Mutating a minibinder against NADH-quinone oxidoreductase subunit C

The target was subunit C of NADH-quinone oxidoreductase from the Bacteroidota/Chlorobiota group, or possibly one domain of it. Every structure here was computed, and every statement about binding is a prediction drawn from those models rather than a measurement.

Target sequence: MTDIIQALQARFGHAIRDITEFRGETTLLVETSAIVDICRVLKLEHGFNYCADICGADRFTEEERFEVIYNLTNLEKRLRLRLKVRVSEENPVVPSVTSVWRAANWHERETYDMYGIRFEGHPDLRRMYMPEDFEYYPLRKDFPLIGVPGSIPLPEFDKKAPKQDAGRRYNQGEQI

Starting design: DMYEKRLFVAQITYQRLQKKGLANDFVKNTYENFIEDHKKYGEKDEEYGFLAFHAFFRALRPYLQ

Here is the predicted structure of the unmutated complex.
Amino acid sequence: MTDIIQALQARFGHAIRDITEFRGETTLLVETSAIVDICRVLKLEHGFNYCADICGADRFTEEERFEVIYNLTNLEKRLRLRLKVRVSEENPVVPSVTSVWRAANWHERETYDMYGIRFEGHPDLRRMYMPEDFEYYPLRKDFPLIGVPGSIPLPEFDKKAPKQDAGRRYNQGEQI
Amino acid sequence: DMYEKRLFVAQITYQRLQKKGLANDFVKNTYENFIEDHKKYGEKDEEYGFLAFHAFFRALRPYLQ
């Protein structure tokens, strides 16, 4: 793994913002402009043939609000690598890696559906779980769960002390 | 709250499948098992809740085209 990270640093060092290691897992925070090229090198030159997952995170109230996380695996050598990119909520666009791994198609659609992060160059970017005309991205921290048109009461929630409404908490999560 | 948002997404997904006439016994059992397991463990254990949510959607992915 160390040799792979050194090779990436030599070639993409200007685009690698941070490298962390925790419990044997290496994570690279990279510029969005470099994600496709880094992924291509990892697959073609370092045997990362398996894109295990692509998911999103909402870092509200950070300026770079959205994060896309790539869980990549070299199955032959039993190596795992995590990549992260960050984008603002004003321009939540990341280049698609569907040109590198076919499995990225479904992973990017899931991320788009839940967070509203768009994947430029994706061949068919559309909602997967939510209806196409659903007006919200439900895993965003500011999603107003209660009172959303078309929402249906959760079967087991109606009798409990309700969790605080996400809409009522939009500003409470901000640094004031 | 991610626990409640995961339940909401799962419920909407299941209702869409019901409306399309795709909620066969497998789909219904998969949904009911998720709701039961997520309710039992997913509120107190965020990692479990996230994994159960992912497993639910992977099981239903063929129906969601």

The 65-residue binder met the target mainly through its first and third helices. The first lay along target loops, with binder Lys5, Phe8, Val9, Ile12 and Arg16 reaching residues that included the target's Met130, Phe134, Leu139 and Phe143. The third placed binder Phe57, Arg61 and Leu64 against the target's Trp106, Met128 and Tyr129.

1. The variant with phenylalanine in place of Val9 showed greatly reduced predicted binding. In the binder's first helix, valine had nestled against the target's Met114, Met130 and Pro138. The variant could not be placed reliably on the target, so its contacts are unknown, but the ring was probably too bulky for that space.

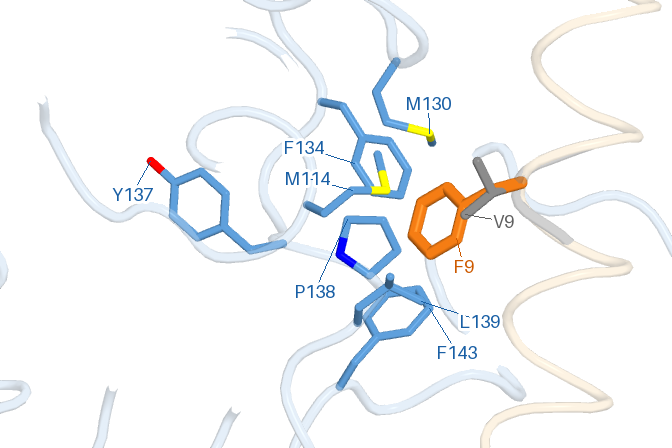
Phenylalanine in place of Val9, overlaid on the earlier pose near target Met114, Met130 and Pro138, with the old side chain gray, the new one orange and target residues blue. The close-ups each come from a single predicted structure, whose polar contacts are dashed; the text follows the consensus of the predictions, so the two can differ.

2. Leucine in place of Phe8 weakened modelled binding. From the first helix, the ring had touched the target's Met130, Phe134, Phe143, Leu145 and Ser151. Leucine kept only Phe143 and Leu145, and the binder shifted, bringing its Ile12 against target Phe134. A smaller hydrophobic side chain apparently could not span this broad patch.

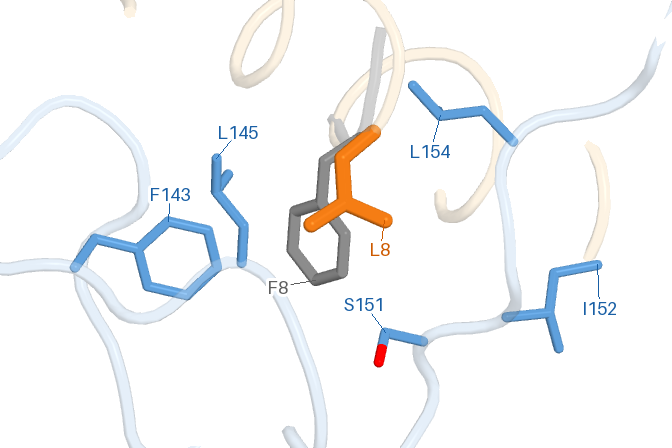
Leucine in place of Phe8 near target Phe143 and Leu145, with the old binder overlaid on the new pose.

3. Taken alone, leucine in place of Arg61 was predicted to bind about as tightly as the best design so far, still the starting one. Both side chains reached from the third helix to the target's Trp106 and Met128, suggesting that arginine's hydrocarbon stem did much of the work. Small gains and losses along the first helix seemed to cancel.

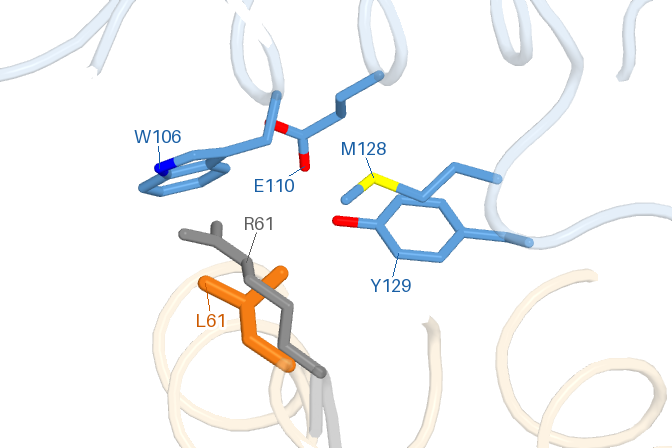
Leucine in place of Arg61, with target Trp106, Glu110, Met128 and Tyr129.

4. In terms of predicted binding, phenylalanine in place of Tyr3 left the binder on par with the best design so far. Neither ring made lasting contact with the target from this first-helix position, so removing the hydroxyl presumably cost nothing.

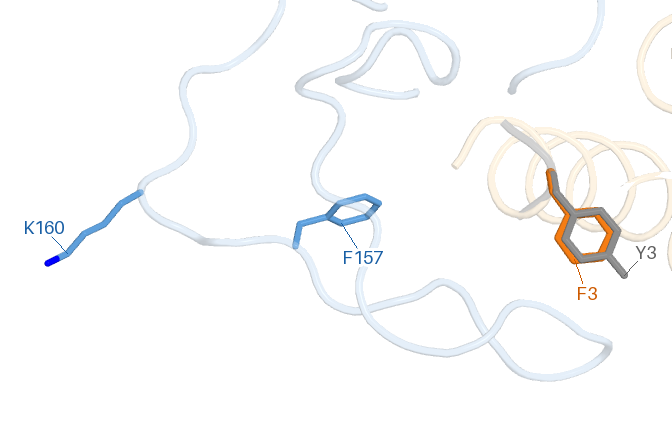
Phenylalanine in place of Tyr3, with target Phe157 and Lys160.

5. The variant with isoleucine in place of Phe8 showed reduced computed binding. Like leucine, it retained only the target's Phe143 and Leu145, while the binder moved and its Ile12 met target Phe134. Binder Arg16 also lost its hydrogen bond to the backbone of target Met130. Changing the branching evidently did not replace the ring's reach.

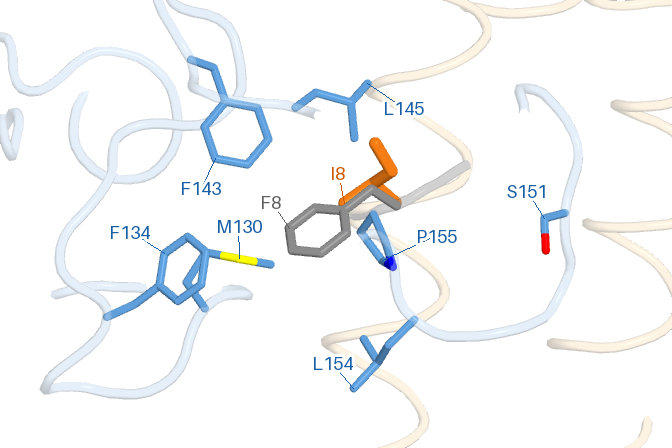
Isoleucine in place of Phe8, with target Met130, Phe134, Phe143 and Leu145.

6. Lysine in place of Gln65 left predicted binding essentially as it was. The backbone of this last binder residue had hydrogen-bonded to the target's Arg126, whereas lysine only grazed target Trp106 and Arg126. A bond at a chain end, where fraying is common, may have been worth little.

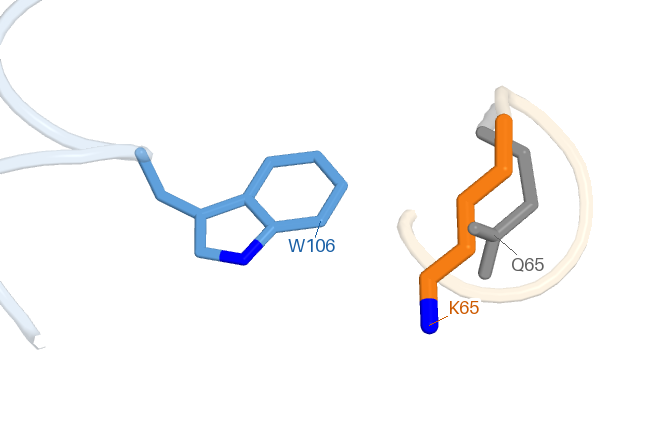
Lysine in place of Gln65, beside target Trp106.

7. On its own, methionine in place of Lys5 was expected to bind far less tightly than the best design so far. This first-helix lysine had rested on the target's Leu139 and Phe143 while hydrogen-bonding to the backbone of target Arg140 and Lys141. The variant had no dependable pose. Methionine can mimic lysine's stem but lacks its charged amino group, the likely missing piece.

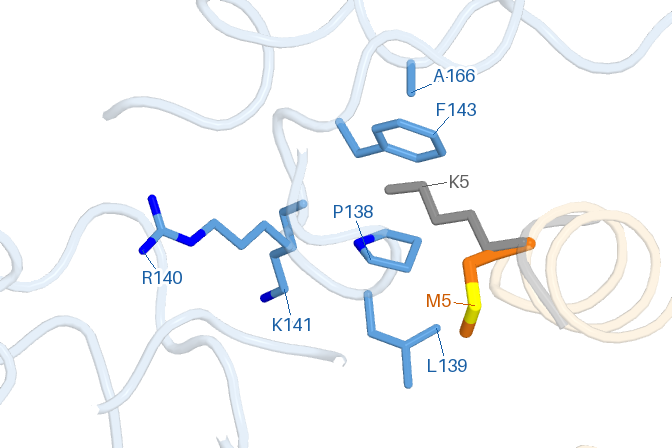
Methionine in place of Lys5, overlaid on the earlier pose near target Leu139, Arg140, Lys141 and Phe143.

8. For modelled binding, phenylalanine in place of Lys5 made the binder far inferior to the best design so far. Again no trustworthy pose emerged. Neither a flexible nor an aromatic hydrophobic side chain could substitute, supporting the inference that the target's backbone carbonyls needed a hydrogen-bond donor here.

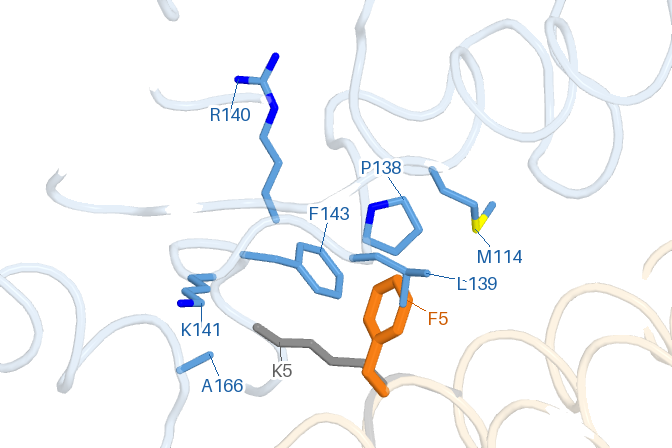
Phenylalanine in place of Lys5, overlaid on the earlier pose near target Leu139, Arg140, Lys141 and Phe143.

9. The variant with asparagine in place of Asp1 showed much the same predicted binding. Neither residue engaged the target consistently from the start of the binder chain, so the lost negative charge seemed to matter little.

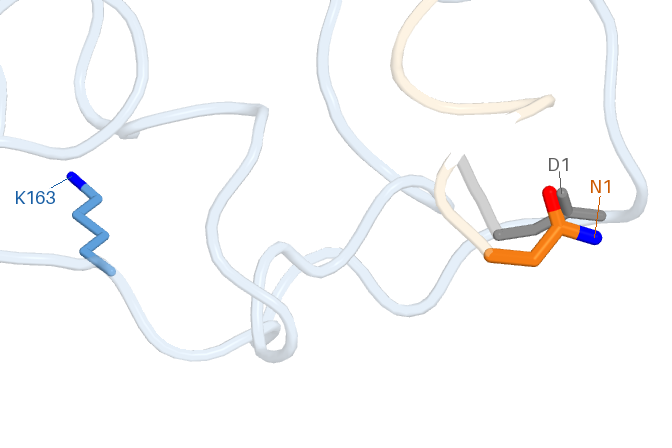
Asparagine in place of Asp1, with target Lys163.

10. Tyrosine in place of Thr13 left computed binding about level. Threonine, in the first helix, had only brushed the target's Tyr129, and the new ring settled against it. Binder Leu64 gained target Trp106 and Met128, while binder Gln11 lost target Ile152. Extra contact did not amount to a predicted advantage.

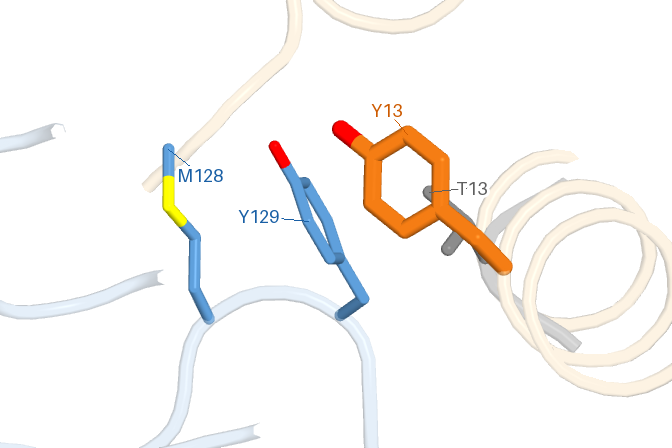
Tyrosine in place of Thr13, with target Met128 and Tyr129.

11. Taken alone, glutamate in place of Arg61 was predicted to bind less tightly than the best design so far. It kept the target's Trp106 but lost Met128, and the binder shifted, with its Arg58 now hydrogen-bonding to the backbone of target Ala52. Since leucine had been tolerated, losing the positive charge was an unlikely cause. More plausibly, a carboxylate suited neither this hydrophobic surface nor the nearby target Glu110.

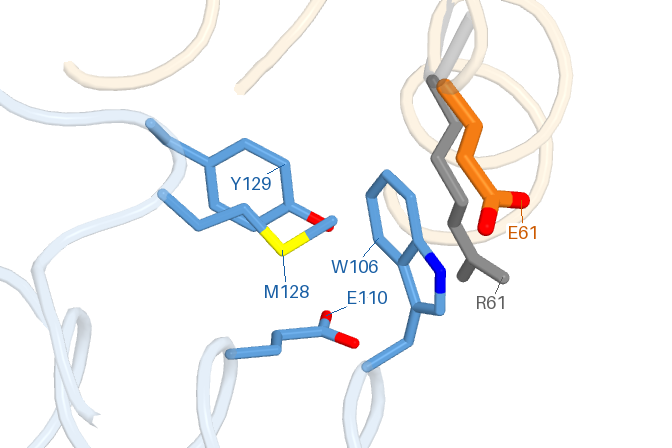
Glutamate in place of Arg61, with target Trp106, Glu110, Met128 and Tyr129.

12. In predicted binding, asparagine in place of Phe8 left the binder far behind the best design so far. No convincing pose was found on the target. Leucine and isoleucine had at least preserved part of the hydrophobic contact, whereas a small polar amide probably offered too little of either size or greasiness.

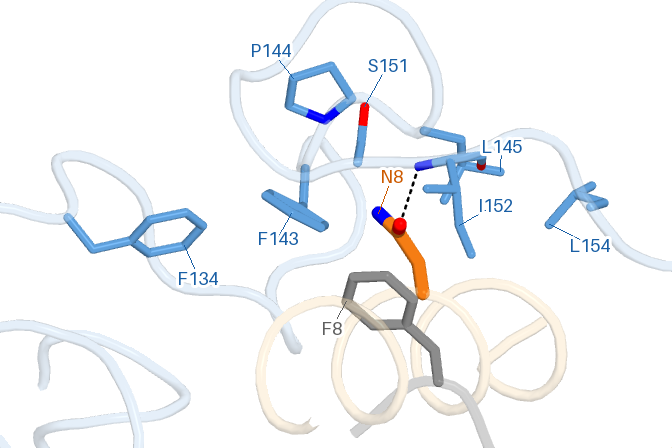
Asparagine in place of Phe8, with target Phe134, Phe143 and Leu145.

13. The variant with lysine in place of His54 showed greatly improved predicted binding. From the third helix, histidine had scarcely reached the target's Asp53 and Glu110. Lysine formed salt bridges with both and lay against Glu110, presumably because it is longer and reliably positive. The binder shifted, its Phe8 gaining target Phe157 and its Gln11 losing target Ile152. This became the best design so far, and Lys54 was carried forward.

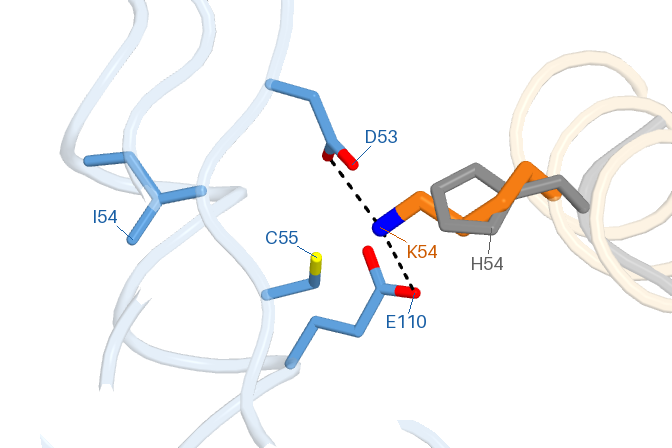
Lysine in place of His54, with target Asp53, Cys55 and Glu110.

14. Valine in place of Ala23 left the modelled binding of the Lys54 design largely unaltered. The position lay in a binder loop, where neither side chain had any sustained contact with the target.

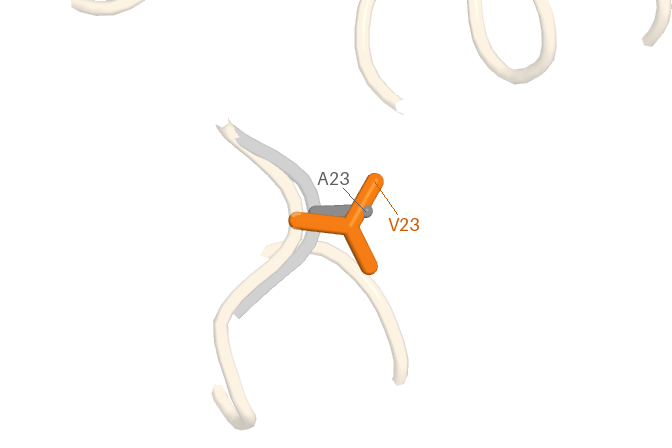
Valine in place of Ala23, with no target residue close enough to draw.

15. As a single further mutation, leucine in place of Phe57 was expected to bind more tightly than the best design so far. The third-helix ring had leaned on the target's Tyr129. Leucine kept that contact, added target Glu110 and hydrogen-bonded to Tyr129 through its backbone. Binder Arg58 bonded to the backbone of target Ala52, and binder Arg61 bonded to and rested on target His107, although binder Lys54 no longer lay against Glu110. The smaller side chain may have let the helix sit closer. Leu57 joined Lys54 in the best design so far.

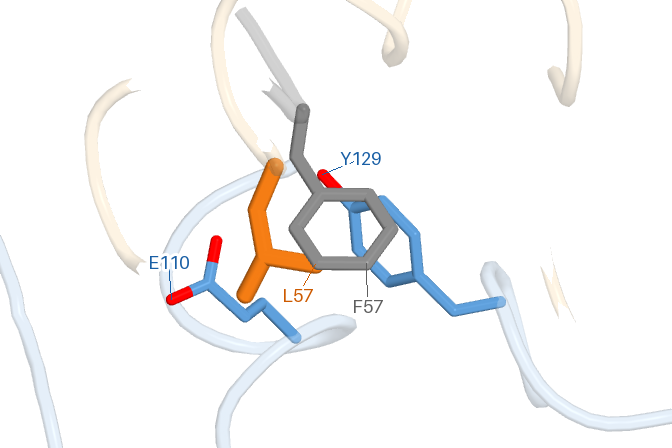
Leucine in place of Phe57, with target Glu110 and Tyr129.

16. As for computed binding, arginine in place of Glu4 put the binder on par with the best design so far. Glutamate, in the first helix, had touched the target's Pro149. Arginine added target Leu145 and Pro155 and a hydrogen bond to the backbone of target Ile146. However, binder Phe8 lost target Leu145 and binder Arg61 lost its packing against target His107, perhaps offsetting the gains. Glu4 stayed.

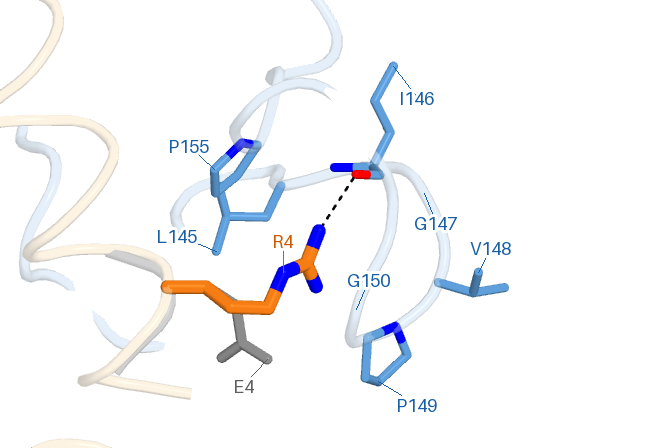
Arginine in place of Glu4, with target Leu145, Ile146, Pro149 and Pro155.

17. The variant with threonine in place of Phe53 showed reduced predicted binding. This third-helix ring had only skimmed the target's Leu139, and threonine made no lasting contact. Binder Lys5 lost its bond to the backbone of target Arg140, and binder Leu57 lost its Glu110 contact and Tyr129 hydrogen bond on the target. Binder Arg58's new links to target His107 and Glu110 did not compensate. The ring's slight contact explains little, so it may have supported the binder's own helices.

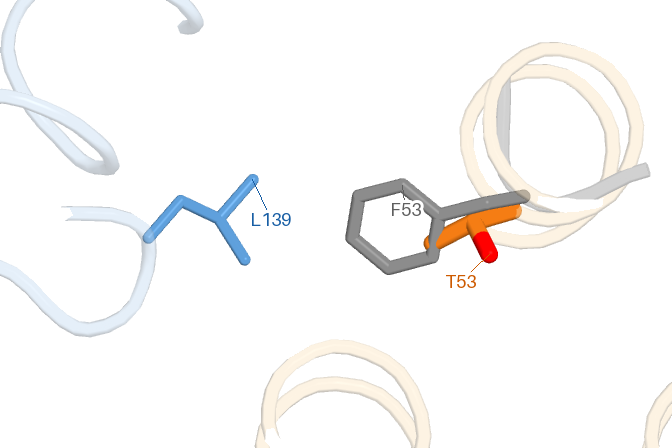
Threonine in place of Phe53, beside target Leu139.

The best design overall carried lysine in place of His54 and leucine in place of Phe57. It had a confidently modelled interface and was predicted to bind far better than the start.

Final design: DMYEKRLFVAQITYQRLQKKGLANDFVKNTYENFIEDHKKYGEKDEEYGFLAFKAFLRALRPYLQ

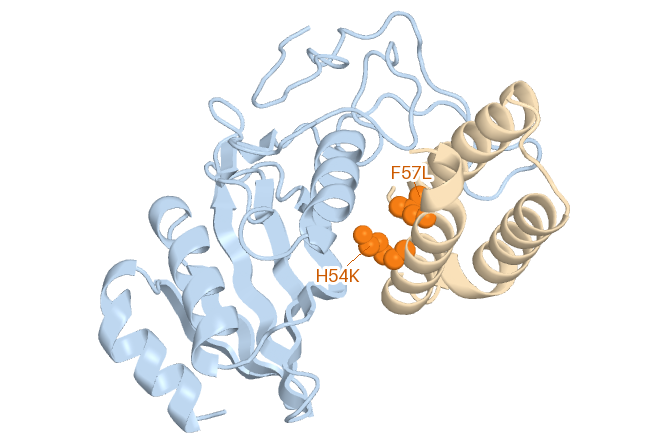
The final complex, with the target pale blue, the binder pale orange and the side chains that differ from the start as orange spheres.

On the binder's first helix, the predictions favor lysine at position 5 to bond with the backbone of target Arg140 and Lys141, a large aromatic at 8 to cover target Phe134, Phe143 and Leu145, and a compact hydrophobic residue at 9 against target Met114, Met130 and Pro138. Binder Ile12 and Arg16 also held the target loop around Met130, though neither was mutated.

On the third helix, they favor lysine at 54 between the target's Asp53 and Glu110, leucine at 57 against target Tyr129, and keeping phenylalanine at 53. Position 61 seems to need a hydrocarbon portion for target Trp106 and Met128. Leucine sufficed in the starting design, but in the final one arginine also bonded to target His107, Glu110 and Tyr129.

The mutations tried at binder positions 1, 3, 4, 13, 23 and 65 made little predicted difference. The models argue against hydrophobic replacements at 5, smaller or polar side chains at 8, a bulky ring at 9, threonine at 53 and a negative charge at 61.